Editing a minibinder against a Hymenobacter HEAT repeat protein

The target is a HEAT repeat domain-containing protein from Hymenobacter.

Target sequence: MPSSSVAPLQALVFVEDWPIARSAFQQLTALGSSEVVAFYLSLLEHPNALLRNQAAYGLADIGNPQAVPALLRAIFKPEHVDNNGSIVYALLQFDCADLLEEIMLIIFYHGAEASFTANVALQEQAFNVTLAQKISIQHHWQLVKANPSEAVVSLGIDYLDEVLDELFEGV

Starting binder: KKLRFLLNKLKFLFFKLARLIYQEGGLPEDPDYTPDDIFEEFKEDPEKFPDASEEIIELMEEMEEVEDAIEEEEEEEEEE

The two are predicted to dock like this:
């Protein structure tokens, strides 16, 4: 359904008047078509963080798992690392069973919103843990414990030790 | 670990509240009026927020439940 009704809404997300842009995002997300998904994927690396965030929320609401690789790319783009909490939240609405290493890197190295968001998902989801992931995550954790971010200190070093011990049981 | 998880979850919920407030009306320009202030006002009188979306109200109710759980855990740890 590529139609003239989508194109006007697409244009409106770029206007400076936030209520108008927000309404356009809401209407596009309600349509939820493959064309809307493609549009939101194109916005995930936009220089404007507001547009990235709204596209990410829309992708999570639509729920198409095609979005997961693009959400990950946007999260780990170096210029997004301290301003990607909304995109991390959106990723975590999807099945993350195979993404333990990515989630731990977010906790260890990203900003506070992202770290606290990923931590809740770490506790609420189940993960397929591989030996390779364990080795990589333990290596990062030793580096991080030597010079932890404020987010990691706030989450709690002893707490994260216990979380990792539990995640790696039998691995 | 249970108490620390609840504290961490509450902080996550404050980030979520900030996001929903911004998404629905934009962030306040007053840096002294924070999601903490909004949540404290909600706890004192929830009916002060007749225009808040159902999602924001449900979030603040969840935040109260987490705070209650934190207080219960703190009391249990003190008794040990």
């Amino acid at each position: 359904m590529p139609s003239s009704s989508v194109a006007p809404l697409q244009a409106l997300v770029f206007v400076e008047d936030w209520p108008i842009a927000r309404s356009a995002f809401q209407q596009l997300t309600a349509l939820g078509s493959s064309e809307v998904v493609a549009f939101y994927l194109s916005l995930l690396e936009h220089p404007n963080a507001l547009l990235r965030n709204q596209a990410a929320y829309g992708l999570a609401d639509i729920g198409n798992p095609q979005a997961v690789p693009a959400l990950l790319r946007a999260i780990f783009k170096p210029e997004h690392v301290d301003n990607n909490g909304s995109i991390v939240y959106a990723l975590l609405q999807f099945d993350c069973a195979d993404l333990l290493e990515e989630i731990m890197l977010i906790i260890f190295y990203h900003g506070a919103e992202a770290s606290f968001t990923a931590n809740v998902a770490l506790q609420e989801q189940a993960f397929n843990v591989t030996l390779a992931q364990k080795i990589s995550i333990q290596h990062h954790w030793q580096l991080v414990k030597a010079n932890p971010s404020e987010a990691v200190v706030s989450l709690g070093i002893d707490y994260l030790d216990e979380v990792l011990d539990e995640l790696f049981e039998g691995v | 670990k249970k108490l620390r998880f609840l504290l961490n979850k509450l902080k996550f919920l404050f980030f979520k509240l900030a996001r929903l407030i911004y998404q629905e009306g934009g962030l306040p320009e007053d840096p002294d009026y924070t999601p903490d202030d909004i949540f404290e006002e909600f706890k004192e009188d929830p009916e002060k927020f007749p225009d808040a979306s159902e999602e924001i109200i449900e979030l603040m109710e969840e935040m109260e439940e987490v705070e209650d759980a934190i207080e219960e855990e703190e009391e249990e740890e003190e008794e040990e």

All complexes here are models, and every binding outcome is predicted from them rather than measured.

Problem: How does K1->E + R4->K + Y22->F compare with the starting binder?

Solution: It ranks worse. Binder position 1 trades a salt bridge with target E166 for probable repulsion near target E162. Binder K4 keeps the arginine's contacts, but F22 loses the tyrosine's packing on target L50. The start remains the current lead.

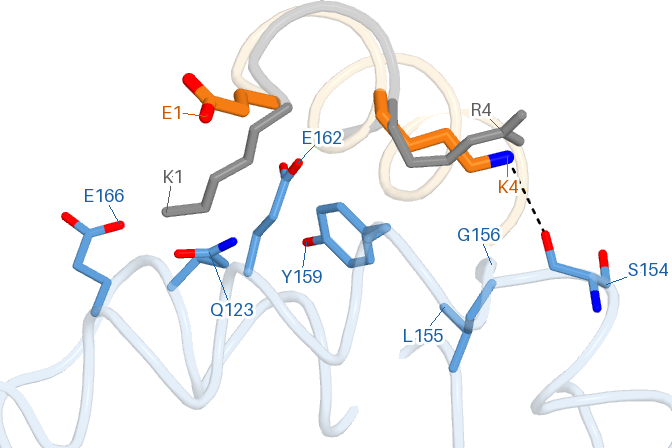
R4->K and K1->E near target S154, Y159, E162 and E166, with old side chains gray, new ones orange and target residues blue. In every panel, a dashed line is a polar contact in that particular model; some don't hold up in repeat predictions, and the text doesn't count them.

Problem: What does F5->Q + N8->T + Y22->M do?

Solution: Predicted affinity is far lower. Binder Q5 lacks the ring's contact with target Q123, and T8 loses both packing and a backbone hydrogen bond at target L155. Binder M22 moves from target L50 to W18 and R22. Weaker anchoring early in the binder's first helix may be responsible.

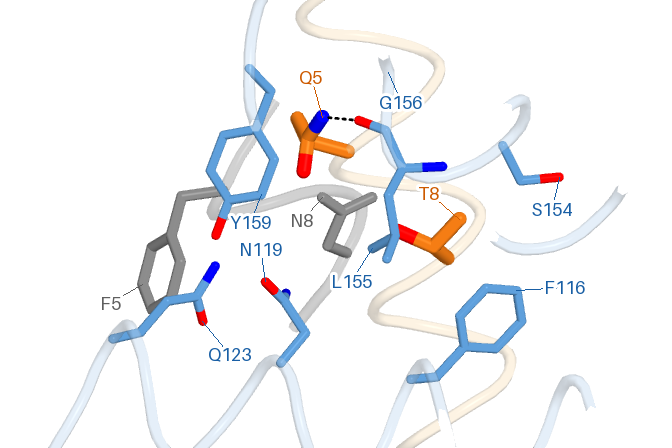
N8->T and F5->Q near target F116, Q123, L155 and Y159.

Problem: What happens with Q23->K, at the far end of that helix?

Solution: It scores above the start and becomes the current lead. The lysine still lies against target Y57 and adds a salt bridge with target D61, while its backbone hydrogen bond switches from target R22 to Q26. The new charge pair probably explains the gain.

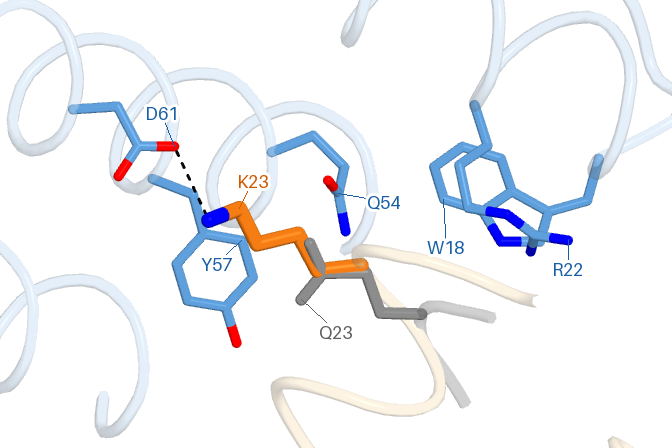
Q23->K beside target R22, Y57 and D61.

Problem: How does K1->M + R4->Q + Y22->E fare?

Solution: This step ranks better, and all three edits carry forward. Binder M1 gives up the salt bridge with target E166 but packs against D158, Y159 and E162. Binder Q4 hydrogen-bonds to the backbone of target L155 as well as S154. Binder E22 leaves target W18 and gains hydrogen bonds to N53, Y57 and the Q54 backbone. Both new polar side chains find partners, though no edit can be credited alone.

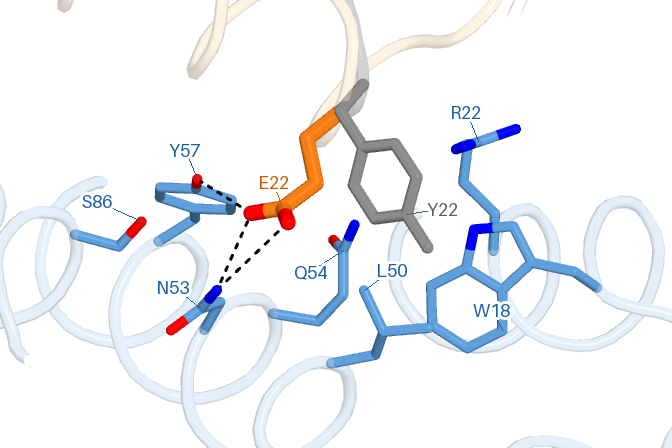
Y22->E among target R22, L50, N53, Q54 and Y57.

Problem: What is the effect of N8->K?

Solution: The edit is predicted to be deleterious. The lysine keeps the asparagine's contacts with target F116 and L155 and reaches Y159, but binder Q4 loses its hydrogen bonds to the target backbone. The longer side chain may crowd its neighbor one turn away.

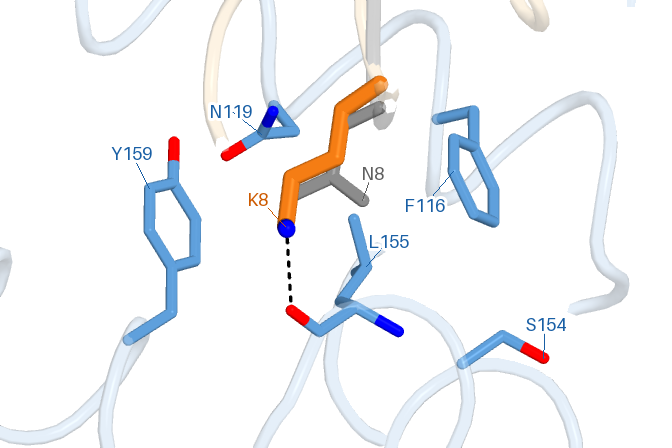
N8->K near target F116, S154, L155 and Y159.

Problem: Where does M1->F + N8->I + K23->A rank?

Solution: It is about level with the current lead, which stays. Binder F1 still touches target Y159 and E162. Binder I8 exchanges the hydrogen bond to target L155 for added packing on Y159, and A23 gives up target Y57 and D61. Nonpolar contact at position 8 may offset those losses.

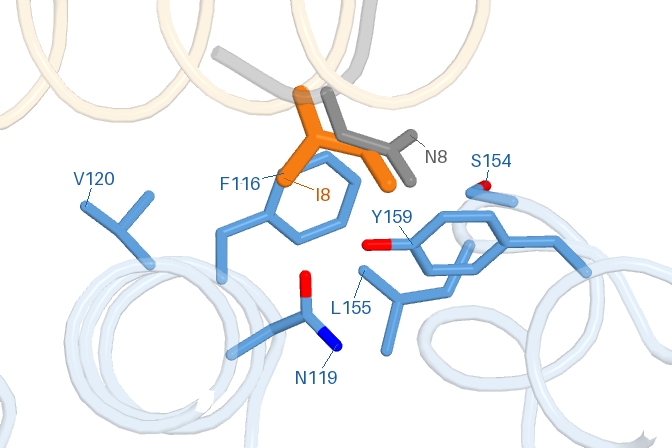
N8->I beside target F116, L155 and Y159.

Problem: What follows from F12->L, midway along the first helix?

Solution: The variant scores far below the current lead. The phenylalanine rests on target T117 and V120, whereas leucine only grazes F116 and V120. Hydrophobicity alone seems insufficient: this surface apparently needs a broad, flat ring.

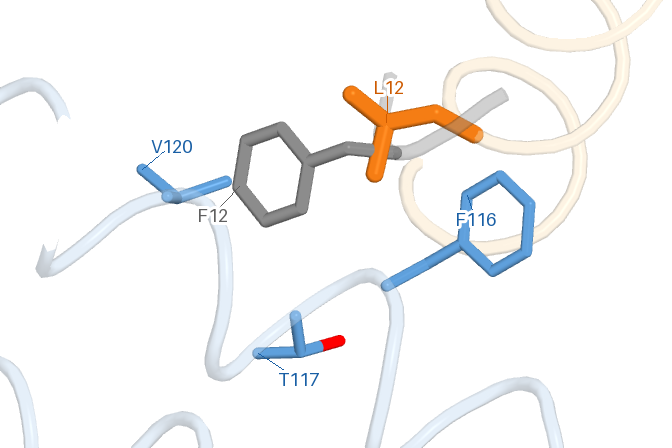
F12->L facing target F116, T117 and V120.

Problem: How does F5->M + N8->G + R19->I compare?

Solution: It ranks worse. Binder M5 loses target Q123, and G8 makes no lasting contact; glycine also tends to destabilize helices. Binder I19 keeps target Y57 and Y89 but lacks the arginine's packing on S86, salt bridge with E113 and hydrogen bond to T117. Any of these could contribute.

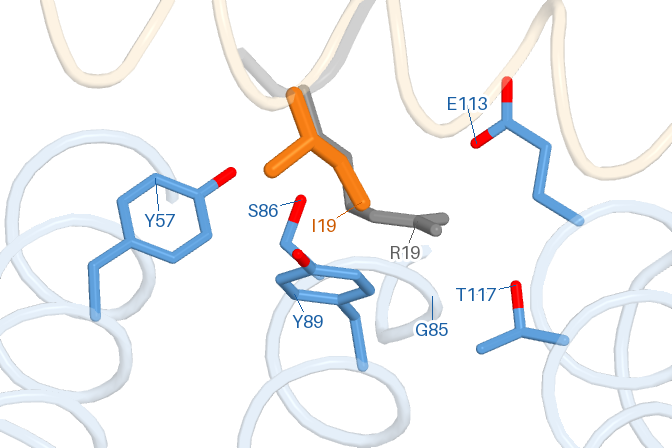
R19->I among target Y57, S86, Y89, E113 and T117.

Problem: What does F15->E + I21->L + E22->K do?

Solution: Predicted affinity is much lower, and the binder docks differently. None of the new residues holds a stable contact. Binder position 21 was marginal already, but F15 covered target A112, E113 and F116, and E22 made several hydrogen bonds. Placing an acid near target E113 and a base near target R22 plausibly disrupts both patches.

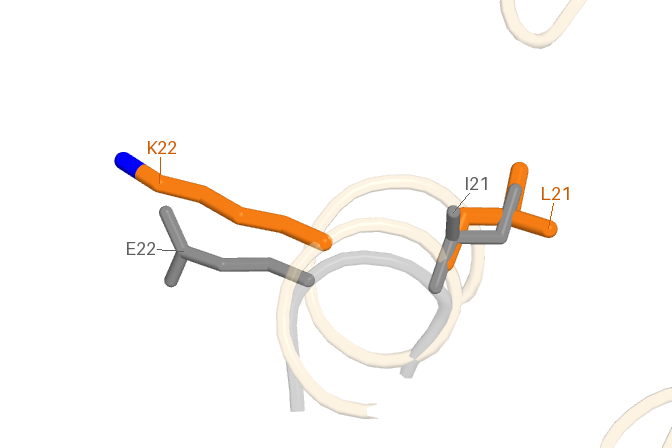
E22->K and I21->L, with the lead overlaid on the variant's pose and no target residue near enough to draw.

Problem: What about G25->L, in the loop after the first helix?

Solution: It is predicted to be neutral and is not kept. Glycine only brushes target R22, and leucine does little more against R22 and W18. The extra bulk seems too peripheral to help.

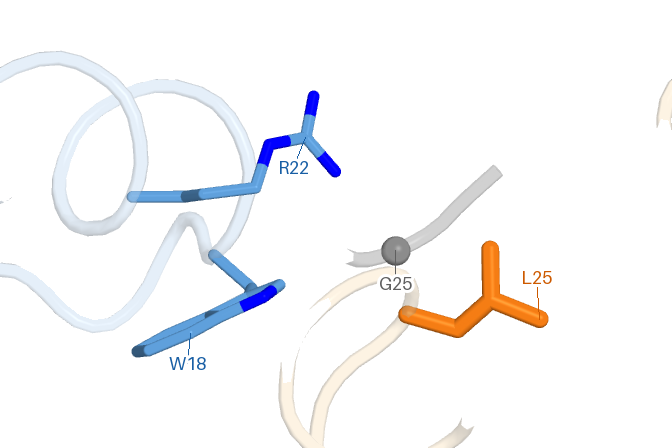
G25->L near target W18 and R22.

Problem: How does R19->F fare?

Solution: It is predicted to be beneficial and gives a new lead. The arginine's polar links to target E113 and T117 disappear, but the ring nestles among Y57, G85, S86, Y89 and E113, with a backbone hydrogen bond to Y57. Binder E22 also gains a hydrogen bond to target S86. An aromatic ring probably fills this tyrosine-lined site better than arginine or the smaller isoleucine.

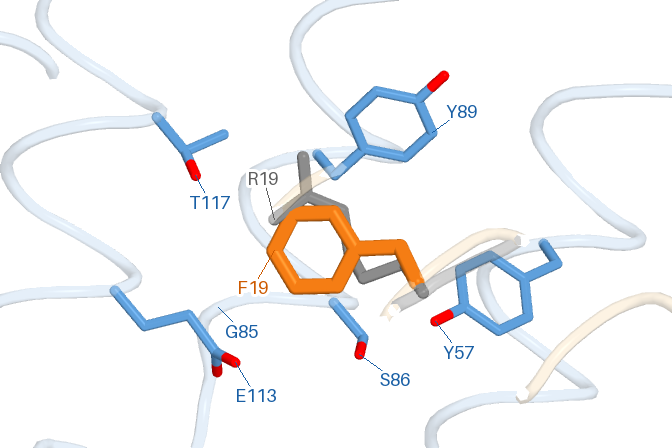
R19->F among target Y57, G85, S86, Y89 and E113.

Problem: What is the effect of E24->Y?

Solution: The ranking is essentially unchanged, so the current lead stands. Both side chains only skim target R22 and Q26, suggesting that a ring has little to pack against here.

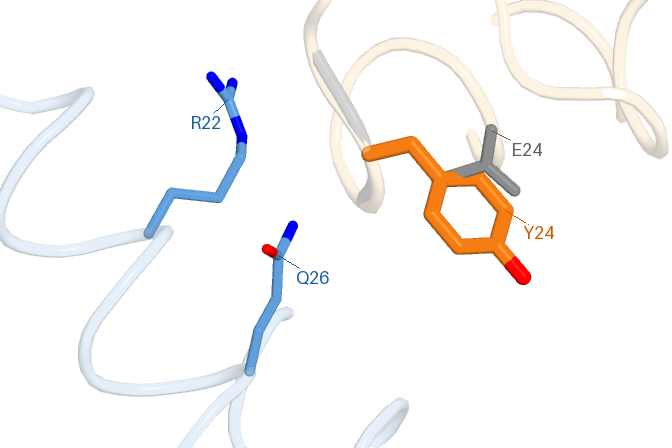
E24->Y near target R22 and Q26.

Problem: What happens with E22->P + E24->Q + E55->S?

Solution: This step ranks far worse, and no reliable binding pose emerges. Binder E24 and E55, the latter in the third helix, hardly touched the target. Proline is therefore the likeliest cause, since it cannot reproduce the hydrogen bonds of binder E22 and may distort the helix.

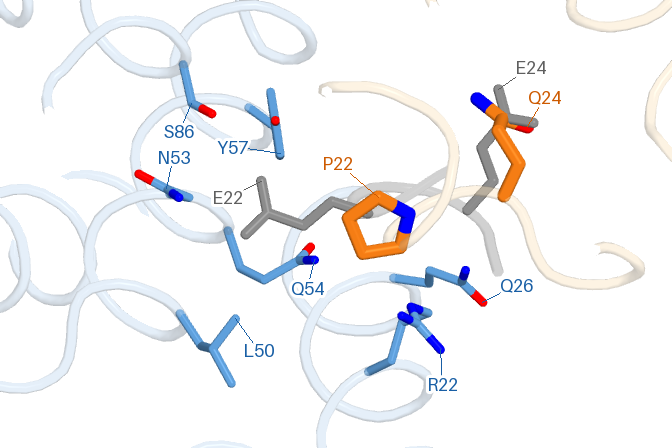
E22->P and E24->Q overlaid on the lead's pose, near target R22, Q26, N53, Q54 and Y57.

Problem: How does Q4->N + N8->D + E22->F compare?

Solution: It scores far below the current lead, and the binder shifts. The shorter binder N4 scarcely reaches target S154. Binder D8, lacking an amide donor, loses its hydrogen bond to target L155. Binder F22 packs against target T29, Q54, Y57 and G58 without the glutamate's hydrogen bonds. Polar anchors vanish at both ends of the helix, which may explain the shift.

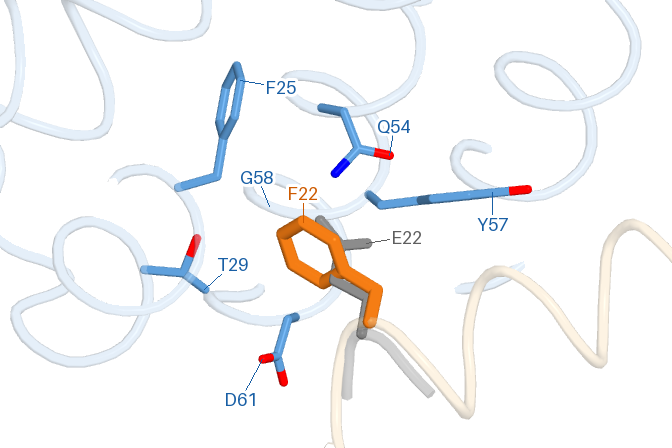
E22->F near target T29, Q54, Y57 and G58, with the lead overlaid on the variant's pose.

Problem: Where does Q4->H + F12->M + E24->M rank?

Solution: It ranks much worse. Binder H4 retains the backbone hydrogen bonds but stops packing on target L155 and Y159, while M24 stays peripheral. Binder M12 leaves target Y89 and T117 for F116 and N119, keeping V120. Given the leucine result, losing the ring at position 12 is the main suspect.

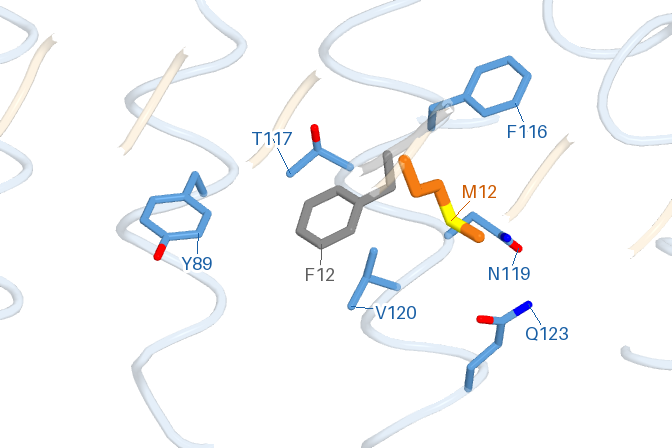
F12->M among target Y89, F116, T117, N119 and V120.

Problem: What does K11->A + F12->Y + F15->Y do?

Solution: Predicted affinity is about the same, and the edits are not kept. Binder A11 still touches target F116. Binder Y12 keeps target T117 and V120, though not Y89, and Y15 covers target A112, E113 and F116 as before. Preserving both rings seems to preserve the fit.

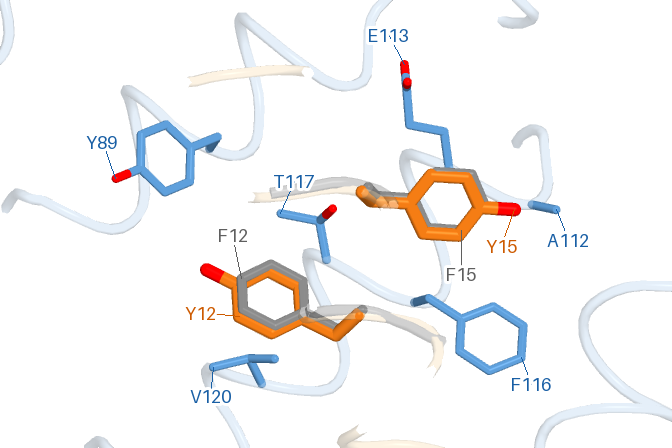
F12->Y and F15->Y against target A112, E113, F116, T117 and V120.

The best design carries K1->M + R4->Q + R19->F + Y22->E + Q23->K. It ranks far better than the start, and its modeled interface is confident.

Final binder: MKLQFLLNKLKFLFFKLAFLIEKEGGLPEDPDYTPDDIFEEFKEDPEKFPDASEEIIELMEEMEEVEDAIEEEEEEEEEE

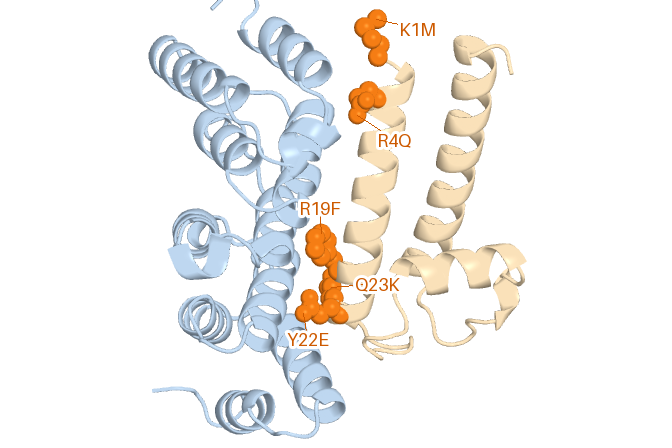
The final complex, with the target pale blue, the binder pale orange and side chains that differ from the start as orange spheres.

The predictions favor a helix with an aromatic middle and polar anchors at its ends. Binder position 12 needs a ring against target T117 and V120, and position 19 favors phenylalanine between target Y57 and Y89. Rings at binder positions 15 and 5 cover target F116 and Y159 respectively, though neither position was edited alone.

At one end, binder Q4 and N8 hydrogen-bond to the target backbone at S154 and L155; isoleucine at 8 is tolerated in one combination. At the other, binder E22 bonds to target N53, Y57 and S86, and binder K23 pairs with target D61. Added bulk at binder positions 24 and 25 brings no predicted gain.

The models argue against aliphatic side chains at binder position 12 and lysine at 8. Less certainly, because these come from combined edits, they disfavor acids at 1 and 15, shortening Q4, and proline, lysine or phenylalanine at 22.